# Minibinder mutants against a bacterial nucleotidyltransferase domain protein

The target was a bacterial polymerase beta nucleotidyltransferase domain-containing protein.

Target sequence: MRYGITVEALDSIIKTIRRQDKVKKLILFGSRAKNNFRKGSDIDIAIIADELSLSELNQIRVDLSELLLPYKVDVIDYSTISNKDIIEHINKVGVTIE

Starting binder: SAIDFDENGNQISERQLSGIGERVRAAIEAAGLNAQTVRDGFARQARVGASDLSVEEKRQLGLEFFANLRHNLSVAYGFPDAEISELLRPR

All structures and effects on binding were predicted by computer rather than measured.

## 1. Asn72 to Ala

Binder Asn72, in helix 3, hydrogen-bonded to the backbone of target Leu67 and lay against target Leu69. With alanine here, the binder was predicted to grip the target far better, and this mutant became the current lead. Ala72 rested on target Leu68, whose backbone gained a hydrogen bond from binder Thr37. A small nonpolar side chain probably let the helix settle against these leucines.

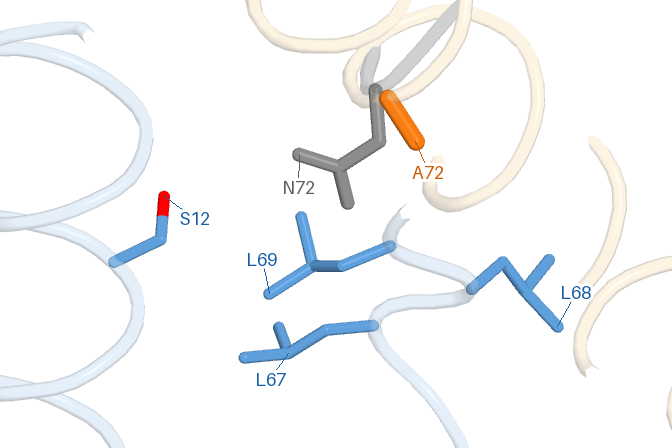
Asn72 to Ala, with the old side chain in gray, the new one in orange, and target Ser12, Leu67, Leu68 and Leu69 in blue. Dashes in these pictures mark polar contacts in a single prediction; the description keeps to bonds found in a majority of the models.

## 2. Gly41 to Ile

Gly41, in binder helix 2, only grazed target Leu68. For the binder carrying isoleucine, the modelled association was strongly disfavored relative to the current lead. No reliable bound arrangement emerged, so there were no contacts to interpret, though the branched side chain may simply have lacked room.

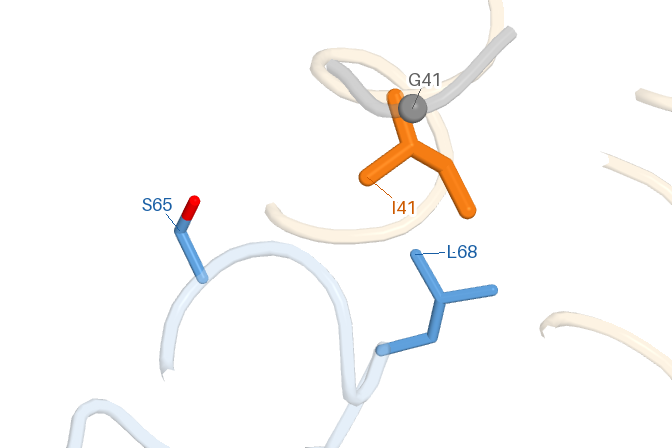
Gly41 to Ile, shown with target Ser65 and Leu68.

## 3. Thr37 to Lys

Binder Thr37, in helix 2, touched target Leu68 and hydrogen-bonded to the target backbone at Leu68 and Leu69. In the lysine mutant, the predicted interaction was greatly weakened. Lys37 still touched Leu68 but made neither bond, and binder Tyr77 lost its bond to target Leu69. A new contact between binder Val75 and target Ala9 did not compensate. The site seemed ill suited to a long, charged side chain.

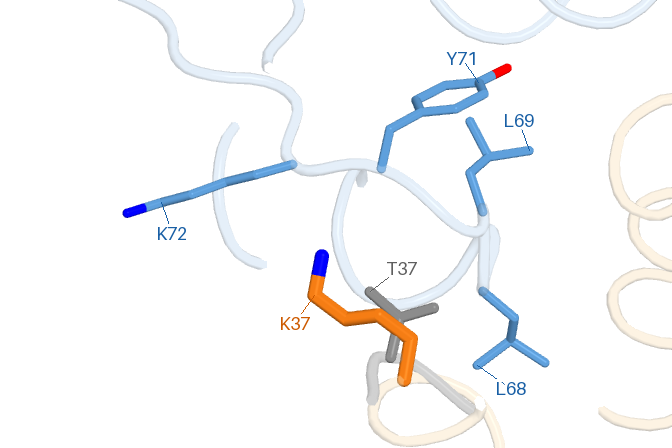
Thr37 to Lys, with target Leu68, Leu69, Tyr71 and Lys72.

## 4. Tyr77 to Leu

Tyr77, in binder helix 3, lay across target Leu68, Leu69 and Pro70, hydrogen-bonding to the backbone of both leucines. With leucine in its place, the computed grip was about the same, and the mutation was not kept. Leu77 made no lasting contact, and binder Thr37 lost both hydrogen bonds. However, binder Ile28 and Leu33 now met target Pro70, and binder Asn34 bonded to it backbone to backbone, plausibly offsetting the losses.

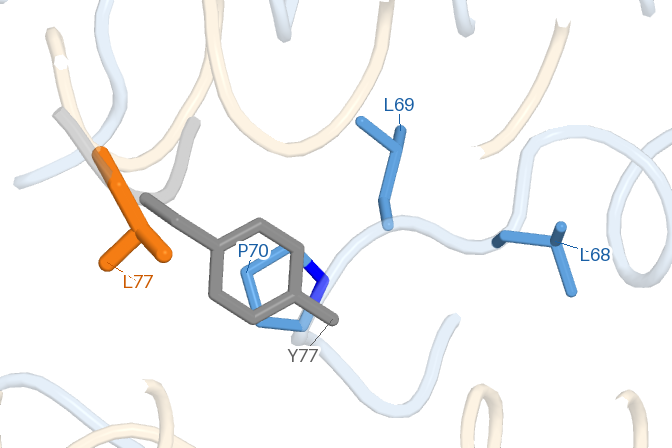
Tyr77 to Leu, with target Leu68, Leu69 and Pro70.

## 5. Leu33 to Tyr

Binder Leu33, in the loop between helices 1 and 2, leaned on target Lys39. For the binder carrying tyrosine, association was predicted to be favored over the current lead, which it replaced. Tyr33 reached both Lys39 and Pro70 of the target. The ring's broader coverage apparently outweighed two losses at target Leu68: a hydrogen bond from binder Thr37 and packing from binder Tyr77.

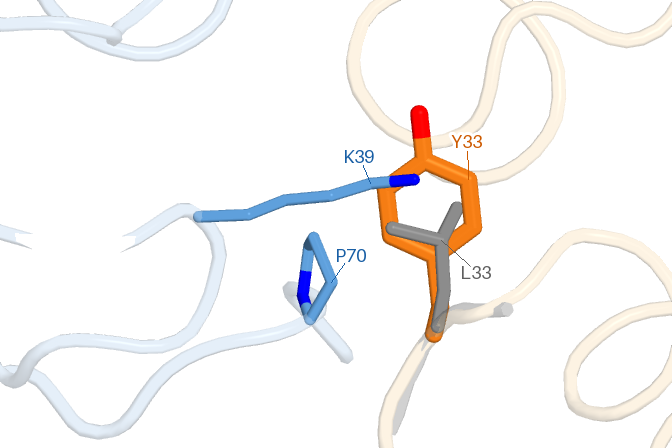
Leu33 to Tyr, beside target Lys39 and Pro70.

## 6. Glu64 to Arg

Glu64, in binder helix 3, had no persistent contact with the target. In the arginine mutant, the modelled interaction was essentially preserved, and the lead stood. Arg64 formed a salt bridge with target Glu66, but such pairs often yield little where water competes for both charges.

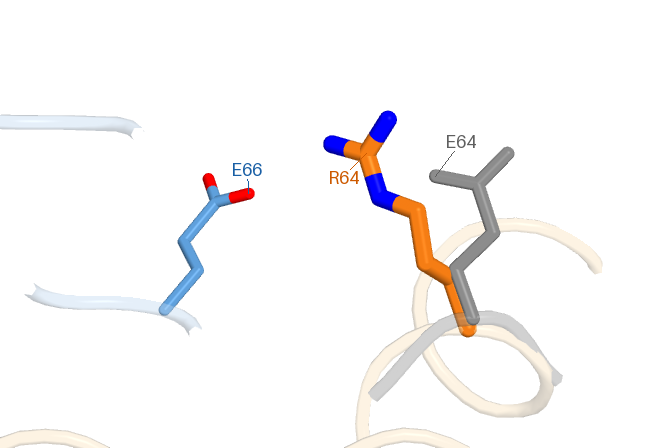
Glu64 to Arg, with target Glu66.

## 7. Ala72 to Thr

Binder Ala72 sat against target Leu68. With threonine here, the binder was expected to grip less well, so alanine stayed. Thr72 recovered the contacts asparagine had made, bonding to the backbone of target Leu67 and touching target Leu69. Binder Thr37 regained its bond to target Leu68, while binder Asn68 lost one to the backbone of target Glu66. Both polar residues thus trailed alanine, suggesting that close fit mattered more here than a hydrogen bond.

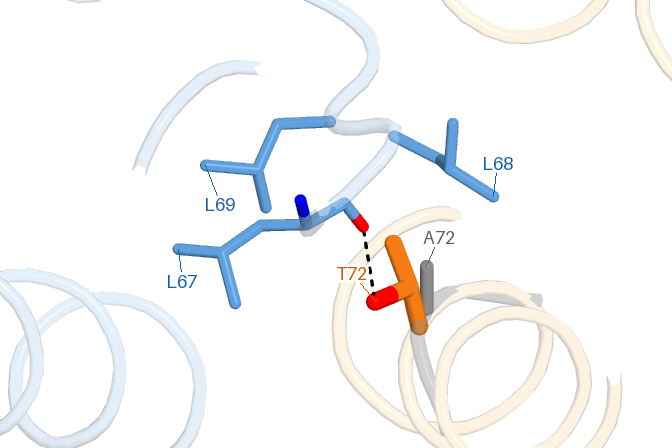
Ala72 to Thr, with target Leu67, Leu68 and Leu69.

## 8. Phe65 to Tyr

Phe65, in binder helix 3, pressed against target Leu68. For the binder carrying tyrosine, the computed association was disfavored relative to the current lead. The contacts were unchanged and offered no explanation, although a hydroxyl might be costly in such nonpolar surroundings.

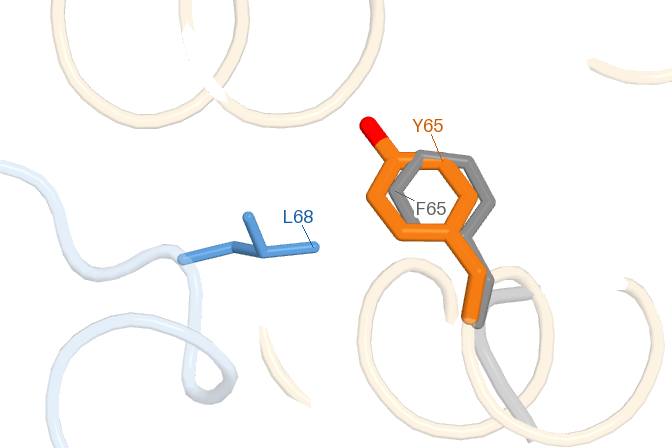
Phe65 to Tyr, beside target Leu68.

## 9. Tyr77 to Leu

In the current lead, binder Tyr77 still bonded to the target backbone at Leu68 and Leu69, and touched target Leu69 and Pro70. In this leucine mutant, the predicted interaction was strengthened, and it became the lead.

Leu77 rested on target Pro70, binder Tyr33 reached target Tyr71, and binder Asn34 met target Gly40 and made a backbone hydrogen bond with Pro70. Hydrogen bonds from binder Thr37 to target Leu69 and from binder His71 to target Ser12 disappeared. Only Tyr33 distinguished this mutant from mutant 4, so the benefit of leucine appeared to depend on that ring, perhaps because the smaller residue at 77 let the binder loop engage more fully.

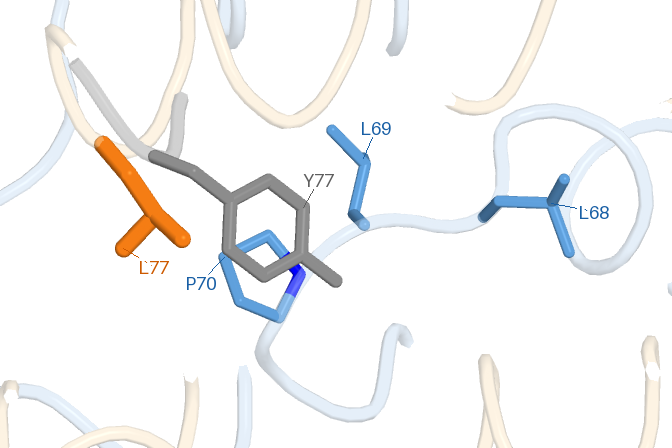
Tyr77 to Leu, shown with target Leu68, Leu69 and Pro70.

## 10. Val75 to Lys

Binder Val75, in helix 3, touched target Glu8 and hydrogen-bonded through its backbone to target Thr6. With lysine here, the binder was predicted to grip far worse and could not be placed reliably on the target. The nearby glutamate might have offered a salt bridge, but the compact shape of valine probably counted for more.

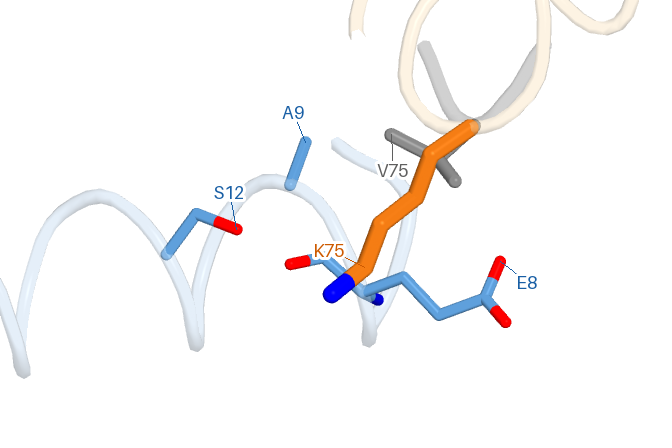
Val75 to Lys, overlaid on the earlier design's pose, with target Glu8, Ala9 and Ser12.

## 11. Ala76 to Leu

Ala76, in binder helix 3, lay against target Pro70. For the binder carrying leucine, the modelled association was heavily disfavored relative to the current lead. Leu76 instead touched target Glu8, Ala9 and Leu69. Binder Ala72 lost the contact it had by then with target Leu69, and binder Val75 lost its bond to target Thr6. The added bulk likely levered the helix out of position.

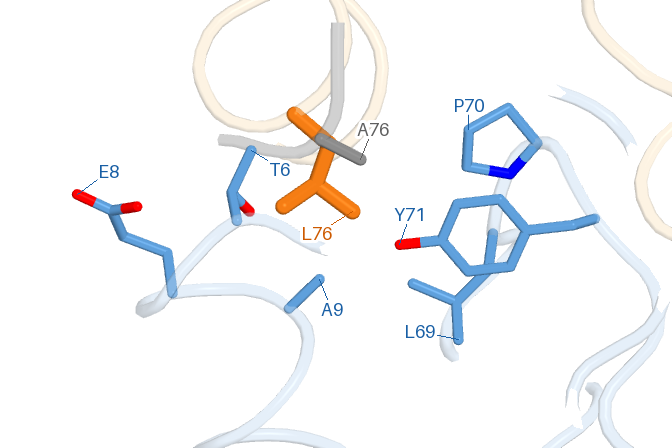
Ala76 to Leu, with target Thr6, Glu8, Ala9, Leu69, Pro70 and Tyr71.

## 12. Arg44 to Gln

Binder Arg44, in helix 2, brushed target Ser65, Glu66 and Leu68. In the glutamine mutant, the computed interaction was weakened, so arginine was retained. Gln44 made no consistent contact. Such faint contacts explained little, but longer-range attraction between the arginine and target Glu66 may have contributed.

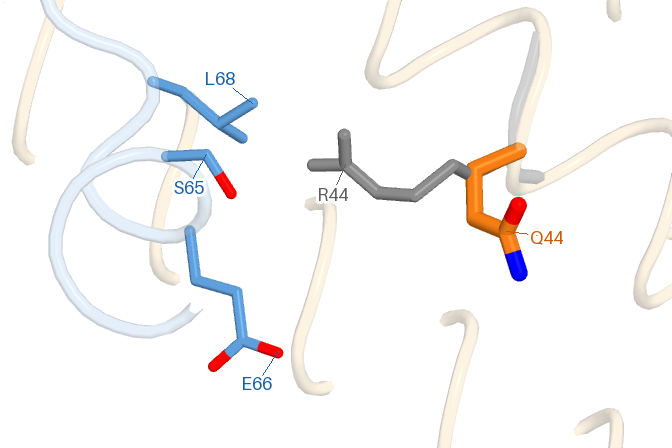
Arg44 to Gln, with target Ser65, Glu66 and Leu68.

## 13. Thr37 to His

By now binder Thr37 touched target Ser65 and Leu68 without its earlier hydrogen bonds. With histidine here, the predicted grip was much poorer, and threonine stayed. His37 kept both contacts, added target Lys72 and bonded to the target backbone at Leu69 and Tyr71, while binder Asn34 lost touch with target Gly40. These contacts hardly explained so large a drop. Taken with the lysine mutant, the result suggested a need for a small side chain.

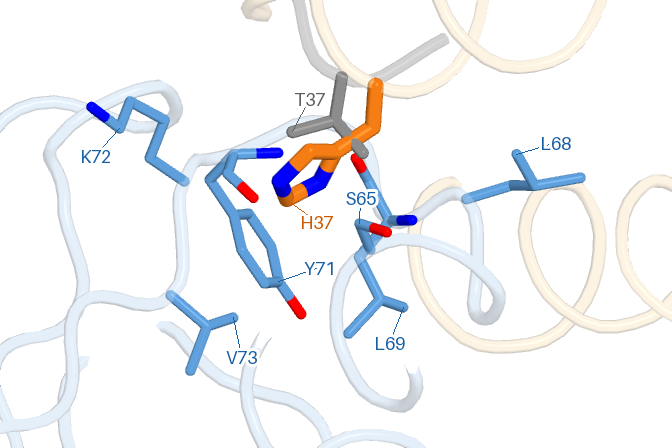
Thr37 to His, with target Ser65, Leu68, Leu69, Tyr71, Lys72 and Val73.

## 14. Asn34 to Trp

Asn34, in the binder loop, touched target Gly40 and shared a backbone hydrogen bond with target Pro70. For the binder carrying tryptophan, association was predicted to be less favorable than for the current lead. Trp34 kept the bond but left Gly40 for target Tyr71 and Lys72. The smaller, polar asparagine may have fitted better between these target loops.

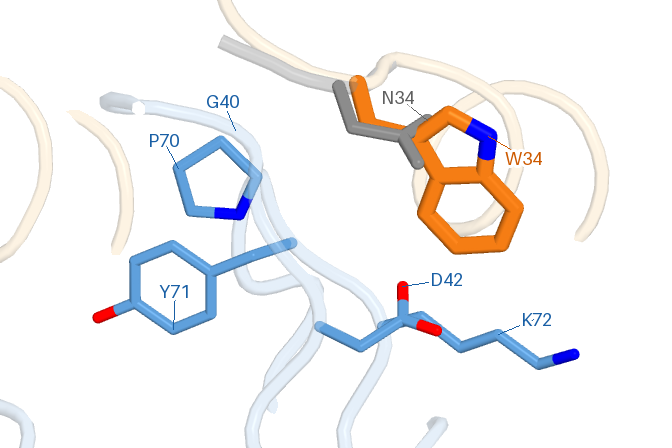
Asn34 to Trp, with target Gly40, Asp42, Pro70, Tyr71 and Lys72.

## 15. Leu77 to Met

Binder Leu77 rested on target Pro70. In the methionine mutant, the modelled interaction was maintained at about the same level, and leucine was kept. Met77 made the same contact, suggesting that either medium-sized hydrophobic side chain could cover the proline ring.

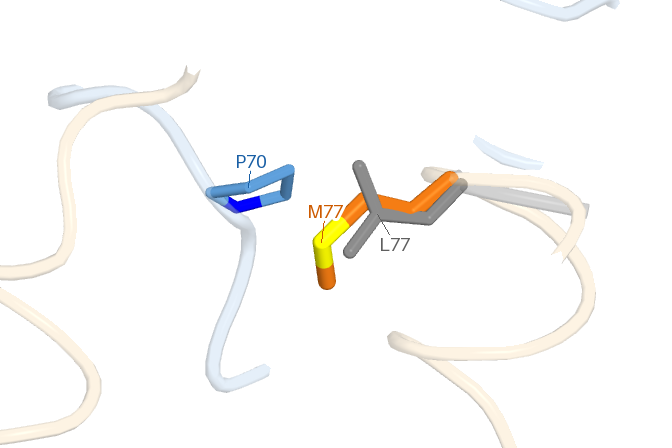
Leu77 to Met, beside target Pro70.

## 16. Phe65 to Leu

Binder Phe65 still lay against target Leu68. With leucine here, the binder was expected to grip about as well, leaving the lead unchanged. Leu65 kept the contact. Alongside the tyrosine result, this implied that nonpolar character mattered more than an aromatic ring.

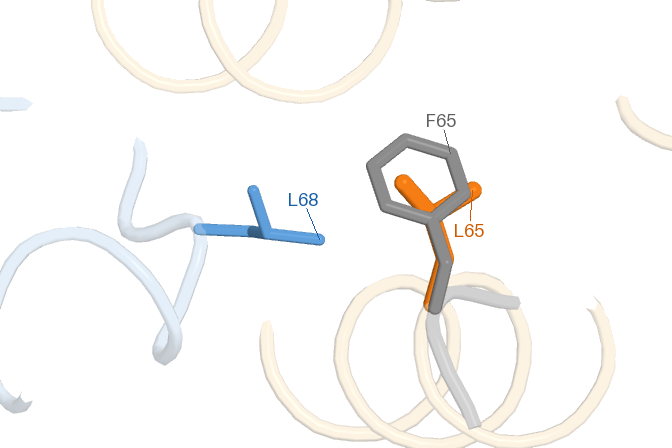
Phe65 to Leu, beside target Leu68.

## The overall best and what the predictions favored

The best design was mutant 9, combining Asn72 to Ala, Leu33 to Tyr and Tyr77 to Leu. It was predicted to bind far better than the start, with a confidently modelled interface.

Final sequence: SAIDFDENGNQISERQLSGIGERVRAAIEAAGYNAQTVRDGFARQARVGASDLSVEEKRQLGLEFFANLRHALSVALGFPDAEISELLRPR

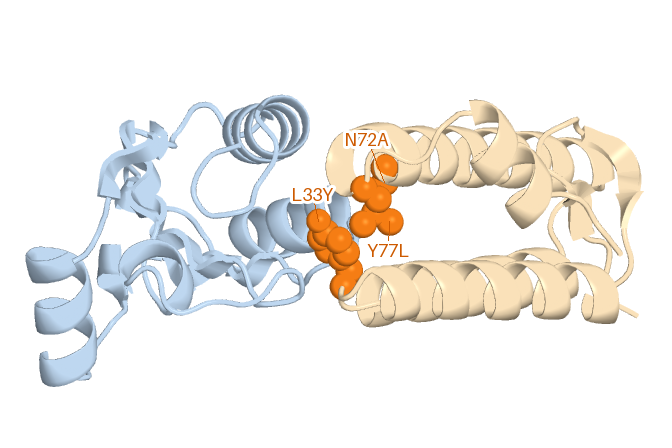
The final complex, with the target in pale blue, the binder in pale orange, and side chains that differ from the start as orange spheres.

The predictions favored a close, largely nonpolar fit around the target loop from Leu68 to Tyr71. Binder Thr37, Val38, Phe65 and Leu69 surrounded target Leu68, with leucine serving about equally at 65. Binder Ala72 covered target Leu69, while binder Ala76 and a leucine or methionine at 77 covered target Pro70.

In the binder loop, the models preferred tyrosine at 33, spanning target Lys39, Pro70 and Tyr71, and asparagine at 34. Backbone hydrogen bonds from binder Ala31, Gly32, Asn34 and Val75 lined the edges, along with the bond from binder Asn68 to the backbone of target Glu66.

The predictions argued against larger or longer side chains at binder positions 34, 37, 41, 75 and 76, polar groups at 65 and 72, and trading Arg44 for glutamine. Extra hydrogen bonds or a salt bridge did not by themselves improve predicted binding, which favored compact residues where the binder helices met the target and a broad ring in the adjoining loop.